Student: The target is a winged helix-turn-helix domain-containing protein from Pseudomonadota.

Target sequence: QARTLSVDGKPATLSSSEFALLKIFVNHALRTLTRKRLLELLHGPEYDGTDRGIDVQVWRLRRILETDPSTPRFIQTVRGRGYVFVPDGEAHAQT

Starting nanobody: QVQLQESGGGLVQAGGSLRLSCAASGNIVSSSTMGWYRQAPGKEREFVAAILSIGITVYADSVKGRFTISRDNAKNTVYLQMNSLKPEDTAVYYCASLGKGYWGQGTQVTVSS

Tutor: All structures and binding outcomes here are computed predictions rather than measurements.

Student: The nanobody's Tyr59, in CDR2, only grazes target Lys23. Is binding lost with p.Tyr59Val?

Tutor: No, a gain is predicted, and this variant becomes the reference for comparison and further mutation. The smaller valine also just grazes Lys23, so the contacts don't explain the improvement.

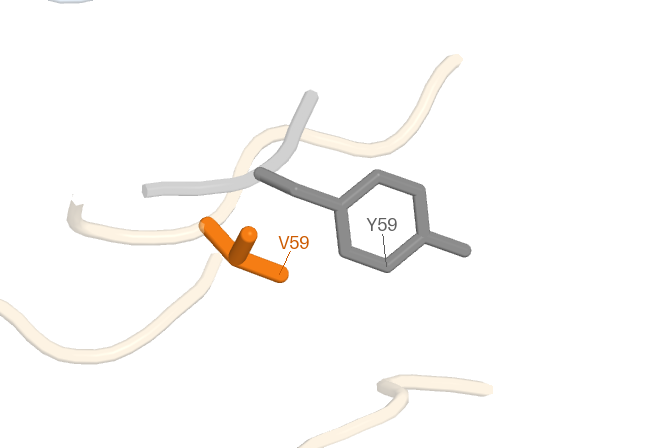
Close-up of p.Tyr59Val, with the old side chain gray and the new one orange; target residues, otherwise blue, are too distant to draw. Each close-up shows one of several predicted models, with close polar atoms joined by dashes; the discussion ignores those that don't recur across predictions.

Student: Leu52 in CDR2 rests against Phe85 on a target strand. Is the p.Leu52Val variant a stronger or weaker binder than the reference?

Tutor: Weaker, by prediction, so leucine stays. Valine meets target Phe74 instead, while the binder's Ile56 picks up target Leu65. Leucine's longer reach toward Phe85 may be worth more than those contacts.

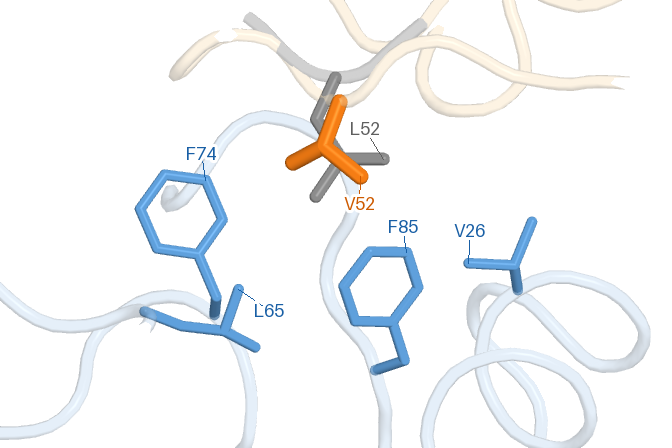
p.Leu52Val among target Val26, Leu65, Phe74 and Phe85.

Student: Ala50 in CDR2 brushes target Val26. In CDR3, Leu98 lies against target Pro87, and Gly99 skims target Leu30, Pro87 and Asp88. Is binding worse or better with p.Ala50Tyr + p.Leu98Gly + p.Gly99Glu?

Tutor: Far worse in the prediction, and the reference stands. No reliable complex emerges. Crowding, lost hydrophobic packing or an acid near target Asp88 could each contribute.

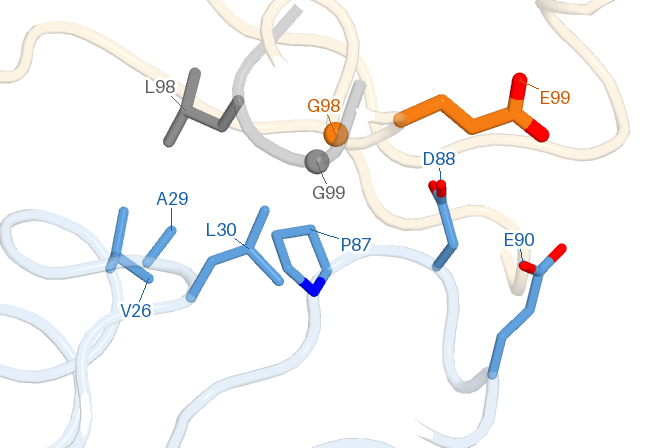
p.Leu98Gly + p.Gly99Glu near target Leu30, Pro87, Asp88 and Glu90.

Student: In CDR1, Ser32 grazes target Asp88, while Thr33 sits against target Pro87, hydrogen-bonds to its backbone and uses its own backbone to bond with Asp88. CDR2's Val58 contacts Leu22 and Lys23 on a target helix. Evaluate p.Ser32Gly + p.Thr33Ala + p.Val58Asp: better binder, worse binder, or equivalent?

Tutor: A much worse predicted binder, so it is dropped. Its placement is uncertain. Burying aspartate against target Leu22 is plausibly costly, though that mutation isn't isolated.

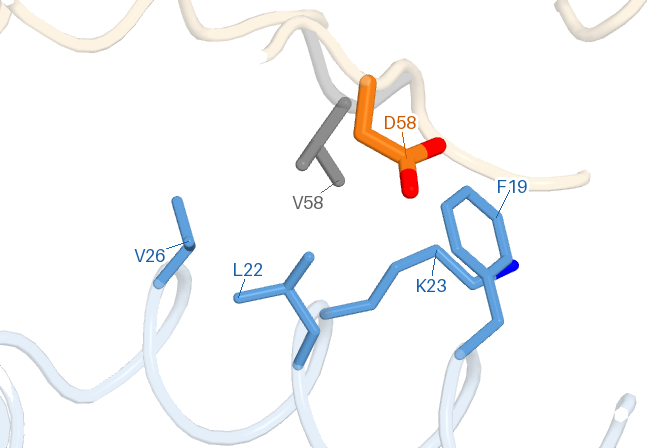
p.Val58Asp overlaid on the reference pose, with target Phe19, Leu22, Lys23 and Val26.

Student: With the binder's Ser32 still beside target Asp88 and its Thr33 bonded to that loop, does p.Ser32Arg + p.Thr33Val weaken binding?

Tutor: Yes, it is predicted to, and neither mutation is kept. Arginine touches target Asp88 without forming a salt bridge. Valine, shaped like threonine but lacking its hydroxyl, retains contact with target Pro87 without the hydrogen bonds. Either mutation could be responsible.

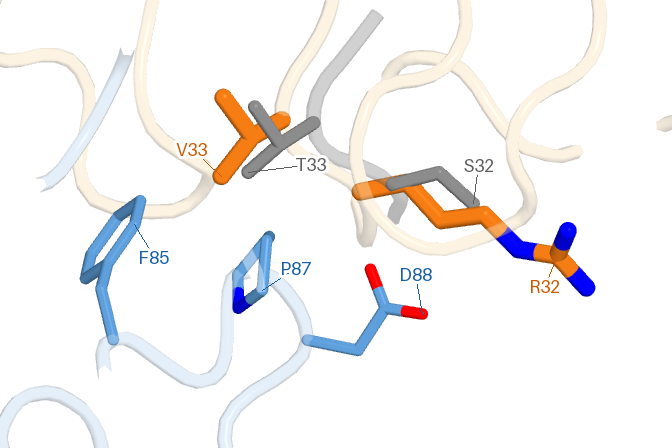
p.Ser32Arg + p.Thr33Val beside target Phe85, Pro87 and Asp88.

Student: The binder's Val58 leans on target Leu22 and Lys23. In CDR3, Gly99 skims the target's loops and Lys100 forms a salt bridge with target Asp88. What's the likely effect of p.Val58Glu + p.Gly99Tyr + p.Lys100Ser?

Tutor: Likely a large loss in predicted binding, so the reference holds. The binding geometry is unresolved. Charge on a hydrophobic patch, a ring replacing glycine and removal of the bridging lysine are all possible causes.

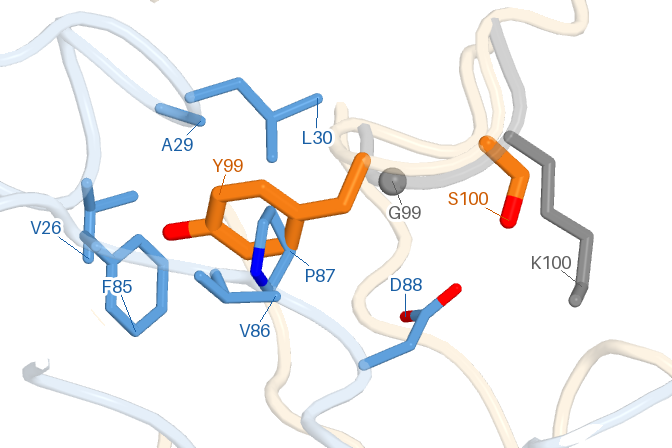
p.Gly99Tyr + p.Lys100Ser overlaid on the reference pose, near target Leu30, Pro87 and Asp88.

Student: Ile54 in CDR2 nestles against Leu65 on a target helix. Is binding lost with p.Ile54Glu?

Tutor: Yes, predicted binding declines sharply, and isoleucine stays. This mutation alone leaves no dependable complex, suggesting that the nonpolar surface around target Leu65 cannot compensate a carboxylate for the water it sheds.

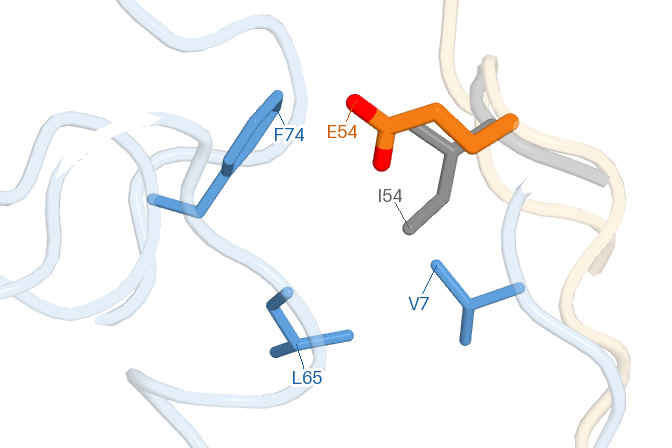
p.Ile54Glu overlaid on the reference pose, with target Val7, Leu65 and Phe74.

Student: The binder's Thr33 bonds to target Pro87 and Asp88, and its Ile54 meets target Leu65. Is the p.Thr33Leu + p.Ile54Val variant stronger or weaker than the reference?

Tutor: Much weaker, as modelled, so it is set aside. There are no trustworthy contacts to inspect. Leucine might crowd the loop, or valine might fall short of target Leu65.

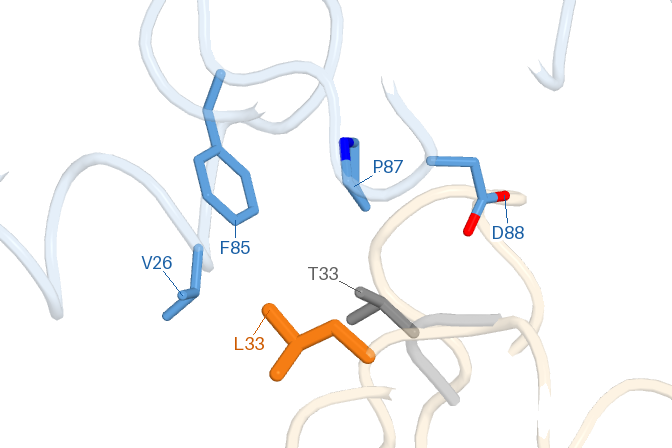
p.Thr33Leu with target Val26, Phe85, Pro87 and Asp88.

Student: Again in CDR1, Ser32 brushes target Asp88 and Thr33 hydrogen-bonds to that loop. Is binding worse or better with p.Ser32Asp + p.Thr33Ala?

Tutor: Better, the prediction says, and this becomes the reference. Alanine stays against target Pro87 without the hydrogen bonds, and aspartate contacts target Asp88 despite their like charges. These contacts don't account for the gain, but they suggest that threonine's bonds are dispensable here.

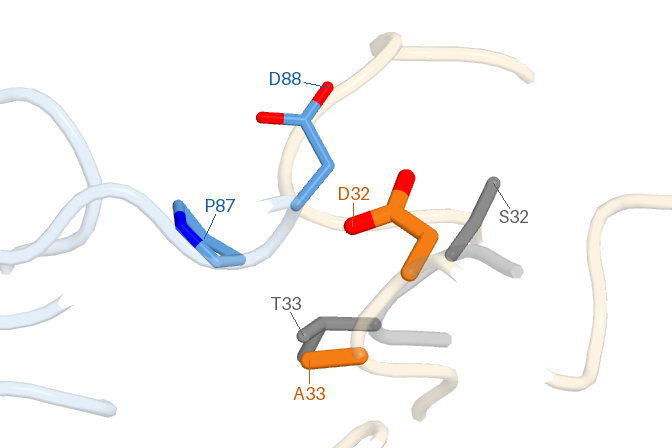
p.Ser32Asp + p.Thr33Ala beside target Pro87 and Asp88.

Student: The binder's Val59 grazes target Lys23, and its Leu98 rests on target Pro87. Evaluate p.Val59Tyr + p.Leu98Val: better, worse, or equivalent?

Tutor: A far worse binder by prediction, and it isn't retained. Both positions keep their contacts, leaving no obvious explanation. Restoring tyrosine undoes an earlier improvement, and the shorter valine may fit target Pro87 less closely.

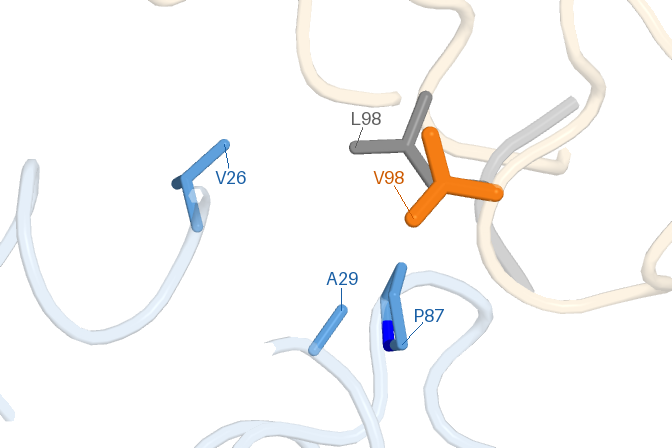
p.Leu98Val with target Val26, Ala29 and Pro87.

Student: Take the binder's Leu98 alone, against target Pro87. Does p.Leu98Trp weaken binding?

Tutor: Yes, the computed loss is large, so leucine remains. The nanobody has no convincing placement. Tryptophan is hydrophobic too, so its broad, rigid ring probably has an unsuitable size or shape for this spot.

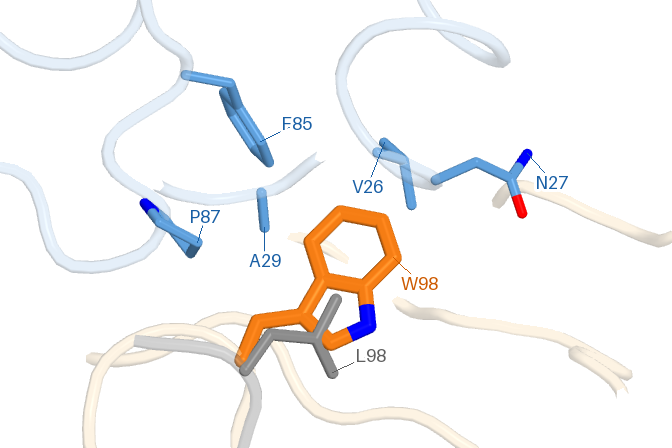
p.Leu98Trp overlaid on the reference pose, near target Val26, Asn27, Phe85 and Pro87.

Student: The binder's Asp32 contacts target Asp88, its Thr57 in CDR2 brushes target Phe19, and its Leu98 meets target Pro87. What's the likely effect of p.Asp32Phe + p.Thr57Ala + p.Leu98Met?

Tutor: Likely a loss in modelled binding, leaving the reference unchanged. The new residues keep those partners, but contacts shift elsewhere. The binder's Ala33 gains a backbone hydrogen bond to target Asp88, and its Val58 reaches target Val26. Meanwhile its Ile54 and Ile56 lose target Leu65 and Val7 respectively, and its Lys100 no longer bridges to Asp88. Those losses may outweigh the gains.

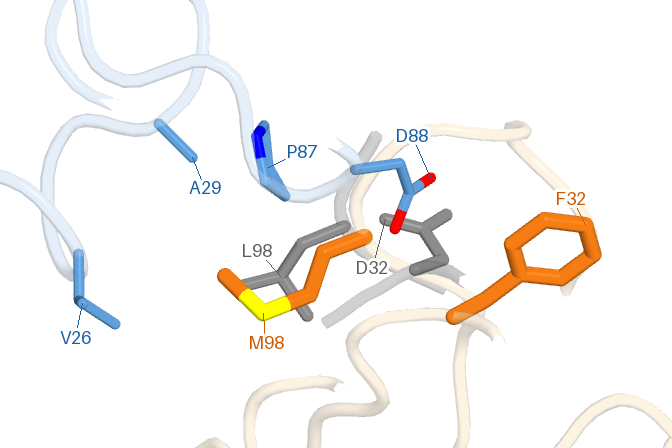
p.Asp32Phe + p.Leu98Met with target Val26, Ala29, Pro87 and Asp88.

Student: Ser31 in CDR1 lightly touches target Pro87 and Asp88. Is binding lost with p.Ser31Thr?

Tutor: No, it's predicted to be roughly preserved, and the reference keeps serine. Threonine makes the same faint contacts, so its extra methyl group seems to add little.

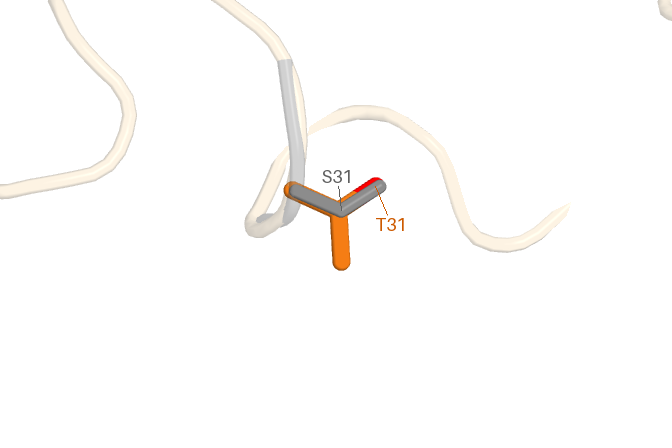
p.Ser31Thr, with no target residue near enough to draw.

Student: The binder's Asp32 adjoins target Asp88. In CDR2, Ser53 skims target Phe74 and Pro87, and Val58 lies on target Leu22 and Lys23. Is the p.Asp32Arg + p.Ser53Gly + p.Val58Ile variant stronger or weaker than the reference?

Tutor: Far weaker in the prediction, so none carries forward. Arginine forms salt bridges with target Asp88 and Glu90, isoleucine adds target Phe19, and the binder's Ala33 gains a backbone bond to Asp88. However, glycine makes no consistent contact, and the binder's Lys100 loses its bridge to Asp88. Perhaps glycine loosens CDR2, or arginine competes with lysine: attractive new contacts need not improve the whole interface.

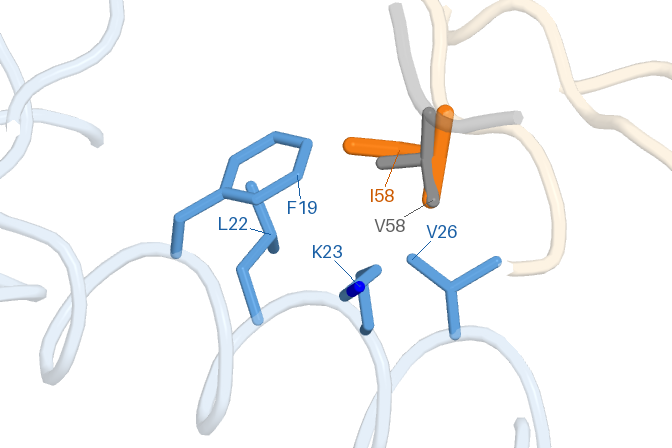
p.Val58Ile with target Phe19, Leu22, Lys23 and Val26.

Student: The binder's Ser31 grazes target Pro87 and Asp88, its Ala33 sits on Pro87, and its Ser53 brushes target Phe74 and Pro87. Is binding worse or better with p.Ser31Thr + p.Ala33Thr + p.Ser53Pro?

Tutor: Better, as computed, making this the reference. Thr33 lies against target Pro87 and hydrogen-bonds to its backbone through both side chain and main chain. Pro53 settles against target Phe74, the binder's Leu52 gains target Leu65, and Thr31 merely skims target Asp88. Proline may stiffen CDR2 while offering a nonpolar ring to the aromatic one, but no single mutation can take the credit.

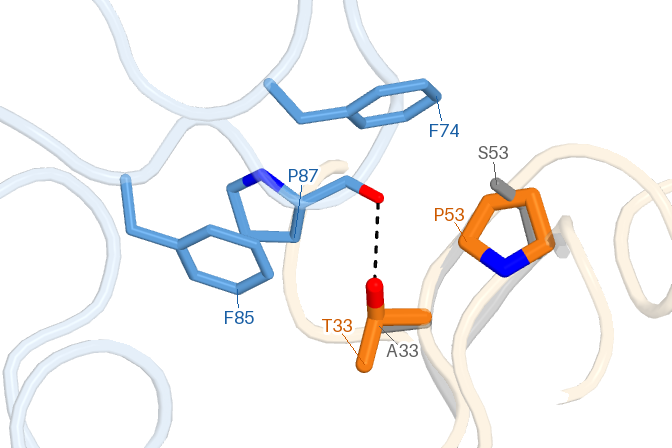
p.Ala33Thr + p.Ser53Pro with target Phe74, Phe85 and Pro87.

Student: Now the binder's Asp32 touches target Asp88, its Thr33 bonds to target Pro87, and its Ala50 grazes target Val26. Evaluate p.Asp32His + p.Thr33Trp + p.Ala50Tyr: better, worse, or equivalent?

Tutor: A much worse binder is expected, and the reference stands. No credible arrangement is found. Large aromatic rings replacing small side chains may hold the surfaces apart.

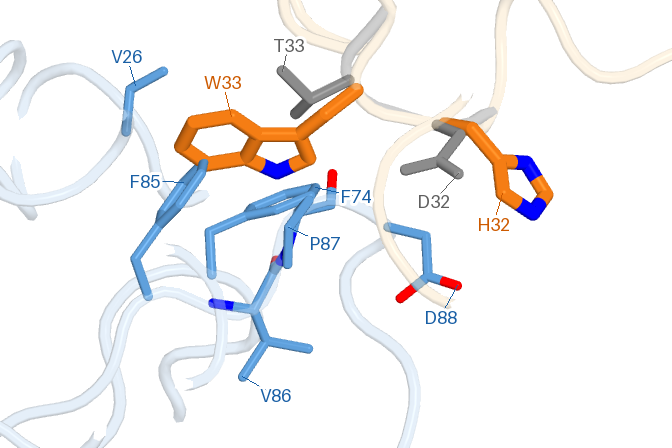
p.Asp32His + p.Thr33Trp overlaid on the reference pose, near target Phe74, Phe85, Pro87 and Asp88.

Student: In CDR1, Thr31 brushes target Asp88 and Thr33 holds target Pro87. Does p.Thr31Gly + p.Thr33Ile weaken binding?

Tutor: Yes, severely in the prediction, so both threonines stay. The complex is too uncertain to read. Isoleucine adds bulk and removes a hydroxyl, while glycine may make CDR1 more mobile.

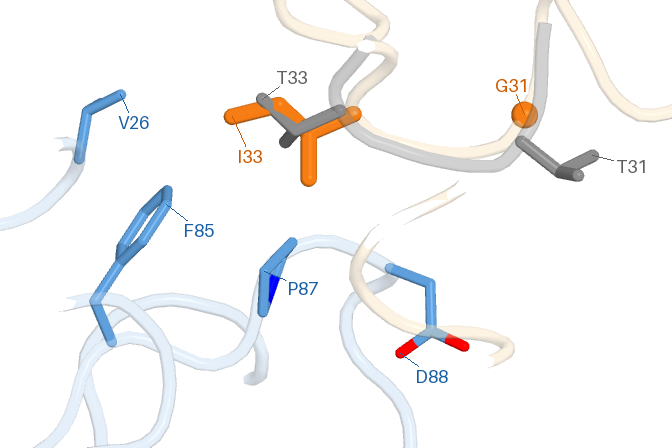
p.Thr31Gly + p.Thr33Ile with target Val26, Phe85, Pro87 and Asp88.

Student: The binder's Asp32 sits by the similarly charged target Asp88, and its Thr33 bonds to target Pro87. What's the likely effect of p.Asp32Lys + p.Thr33Leu?

Tutor: Likely a large loss in predicted binding, and the variant is discarded. It has no well-defined docking position. Lysine might seem suited to the acidic loop, but leucine may be too large at position 33, and their effects can't be separated.

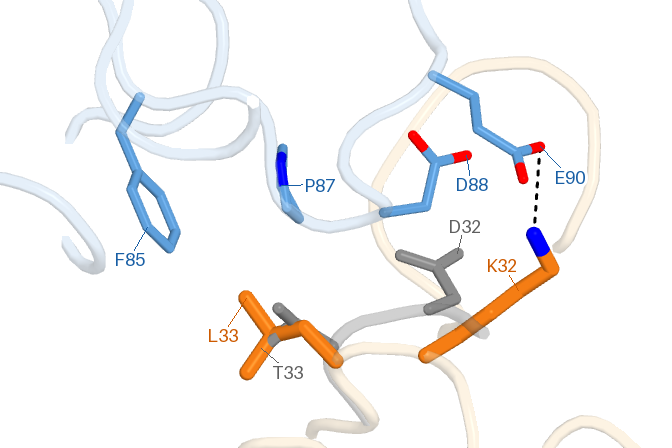
p.Asp32Lys + p.Thr33Leu with target Phe85, Pro87, Asp88 and Glu90.

Student: Which design is best overall?

Tutor: The one carrying p.Ser31Thr + p.Ser32Asp + p.Ser53Pro + p.Tyr59Val, with its original Thr33 restored. It is predicted to bind far better than the starting nanobody, and its interface is modelled with confidence.

Final sequence: QVQLQESGGGLVQAGGSLRLSCAASGNIVSTDTMGWYRQAPGKEREFVAAILPIGITVVADSVKGRFTISRDNAKNTVYLQMNSLKPEDTAVYYCASLGKGYWGQGTQVTVSS

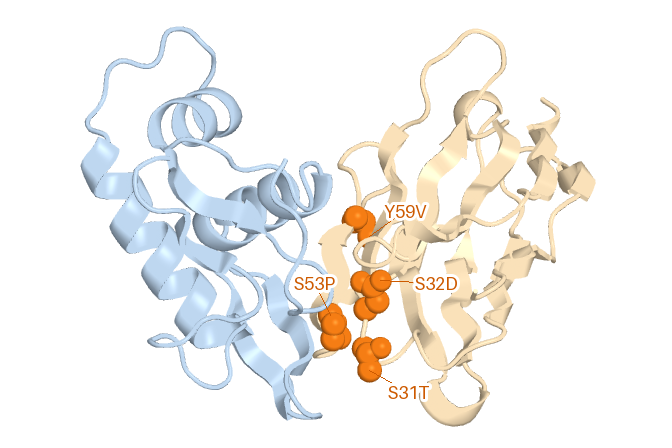
The whole final complex, with the target pale blue, the binder pale orange and side chains that differ from the start as orange spheres.

Student: What does this target want from a binder?

Tutor: The predictions favor a nonpolar CDR2 face. The binder's Leu52 and Ile54 cover target Leu65, with Leu52 also reaching target Phe85. Its Pro53 meets target Phe74, its Ile56 lies on target Leu5 and Val7, and its Val58 rests on the target helix at Phe19, Leu22, Lys23 and Val26. Beside this face, valine is preferred to tyrosine at binder position 59.

At the target loop, they favor compact Thr33 and medium-sized Leu98 against target Pro87, with positively charged Lys100 pairing with target Asp88 and Glu90. Alanine can also serve at binder position 33 alongside Asp32. In the framework, Phe47 contacts target Val26 and Asn27, and Asp61 bridges to target Lys23, though no variant tests either.

Single mutations in the binder argue against shortening Leu52, putting an acid at 54 or placing tryptophan at 98. Combined mutations caution, less directly, against acids at 58, tyrosine at 50 and bulky residues at 33. Avoid choosing position 32 by charge alone: the best design has aspartate beside the acidic loop, while every variant with arginine or lysine there, always alongside other mutations, is predicted to bind less well than its reference.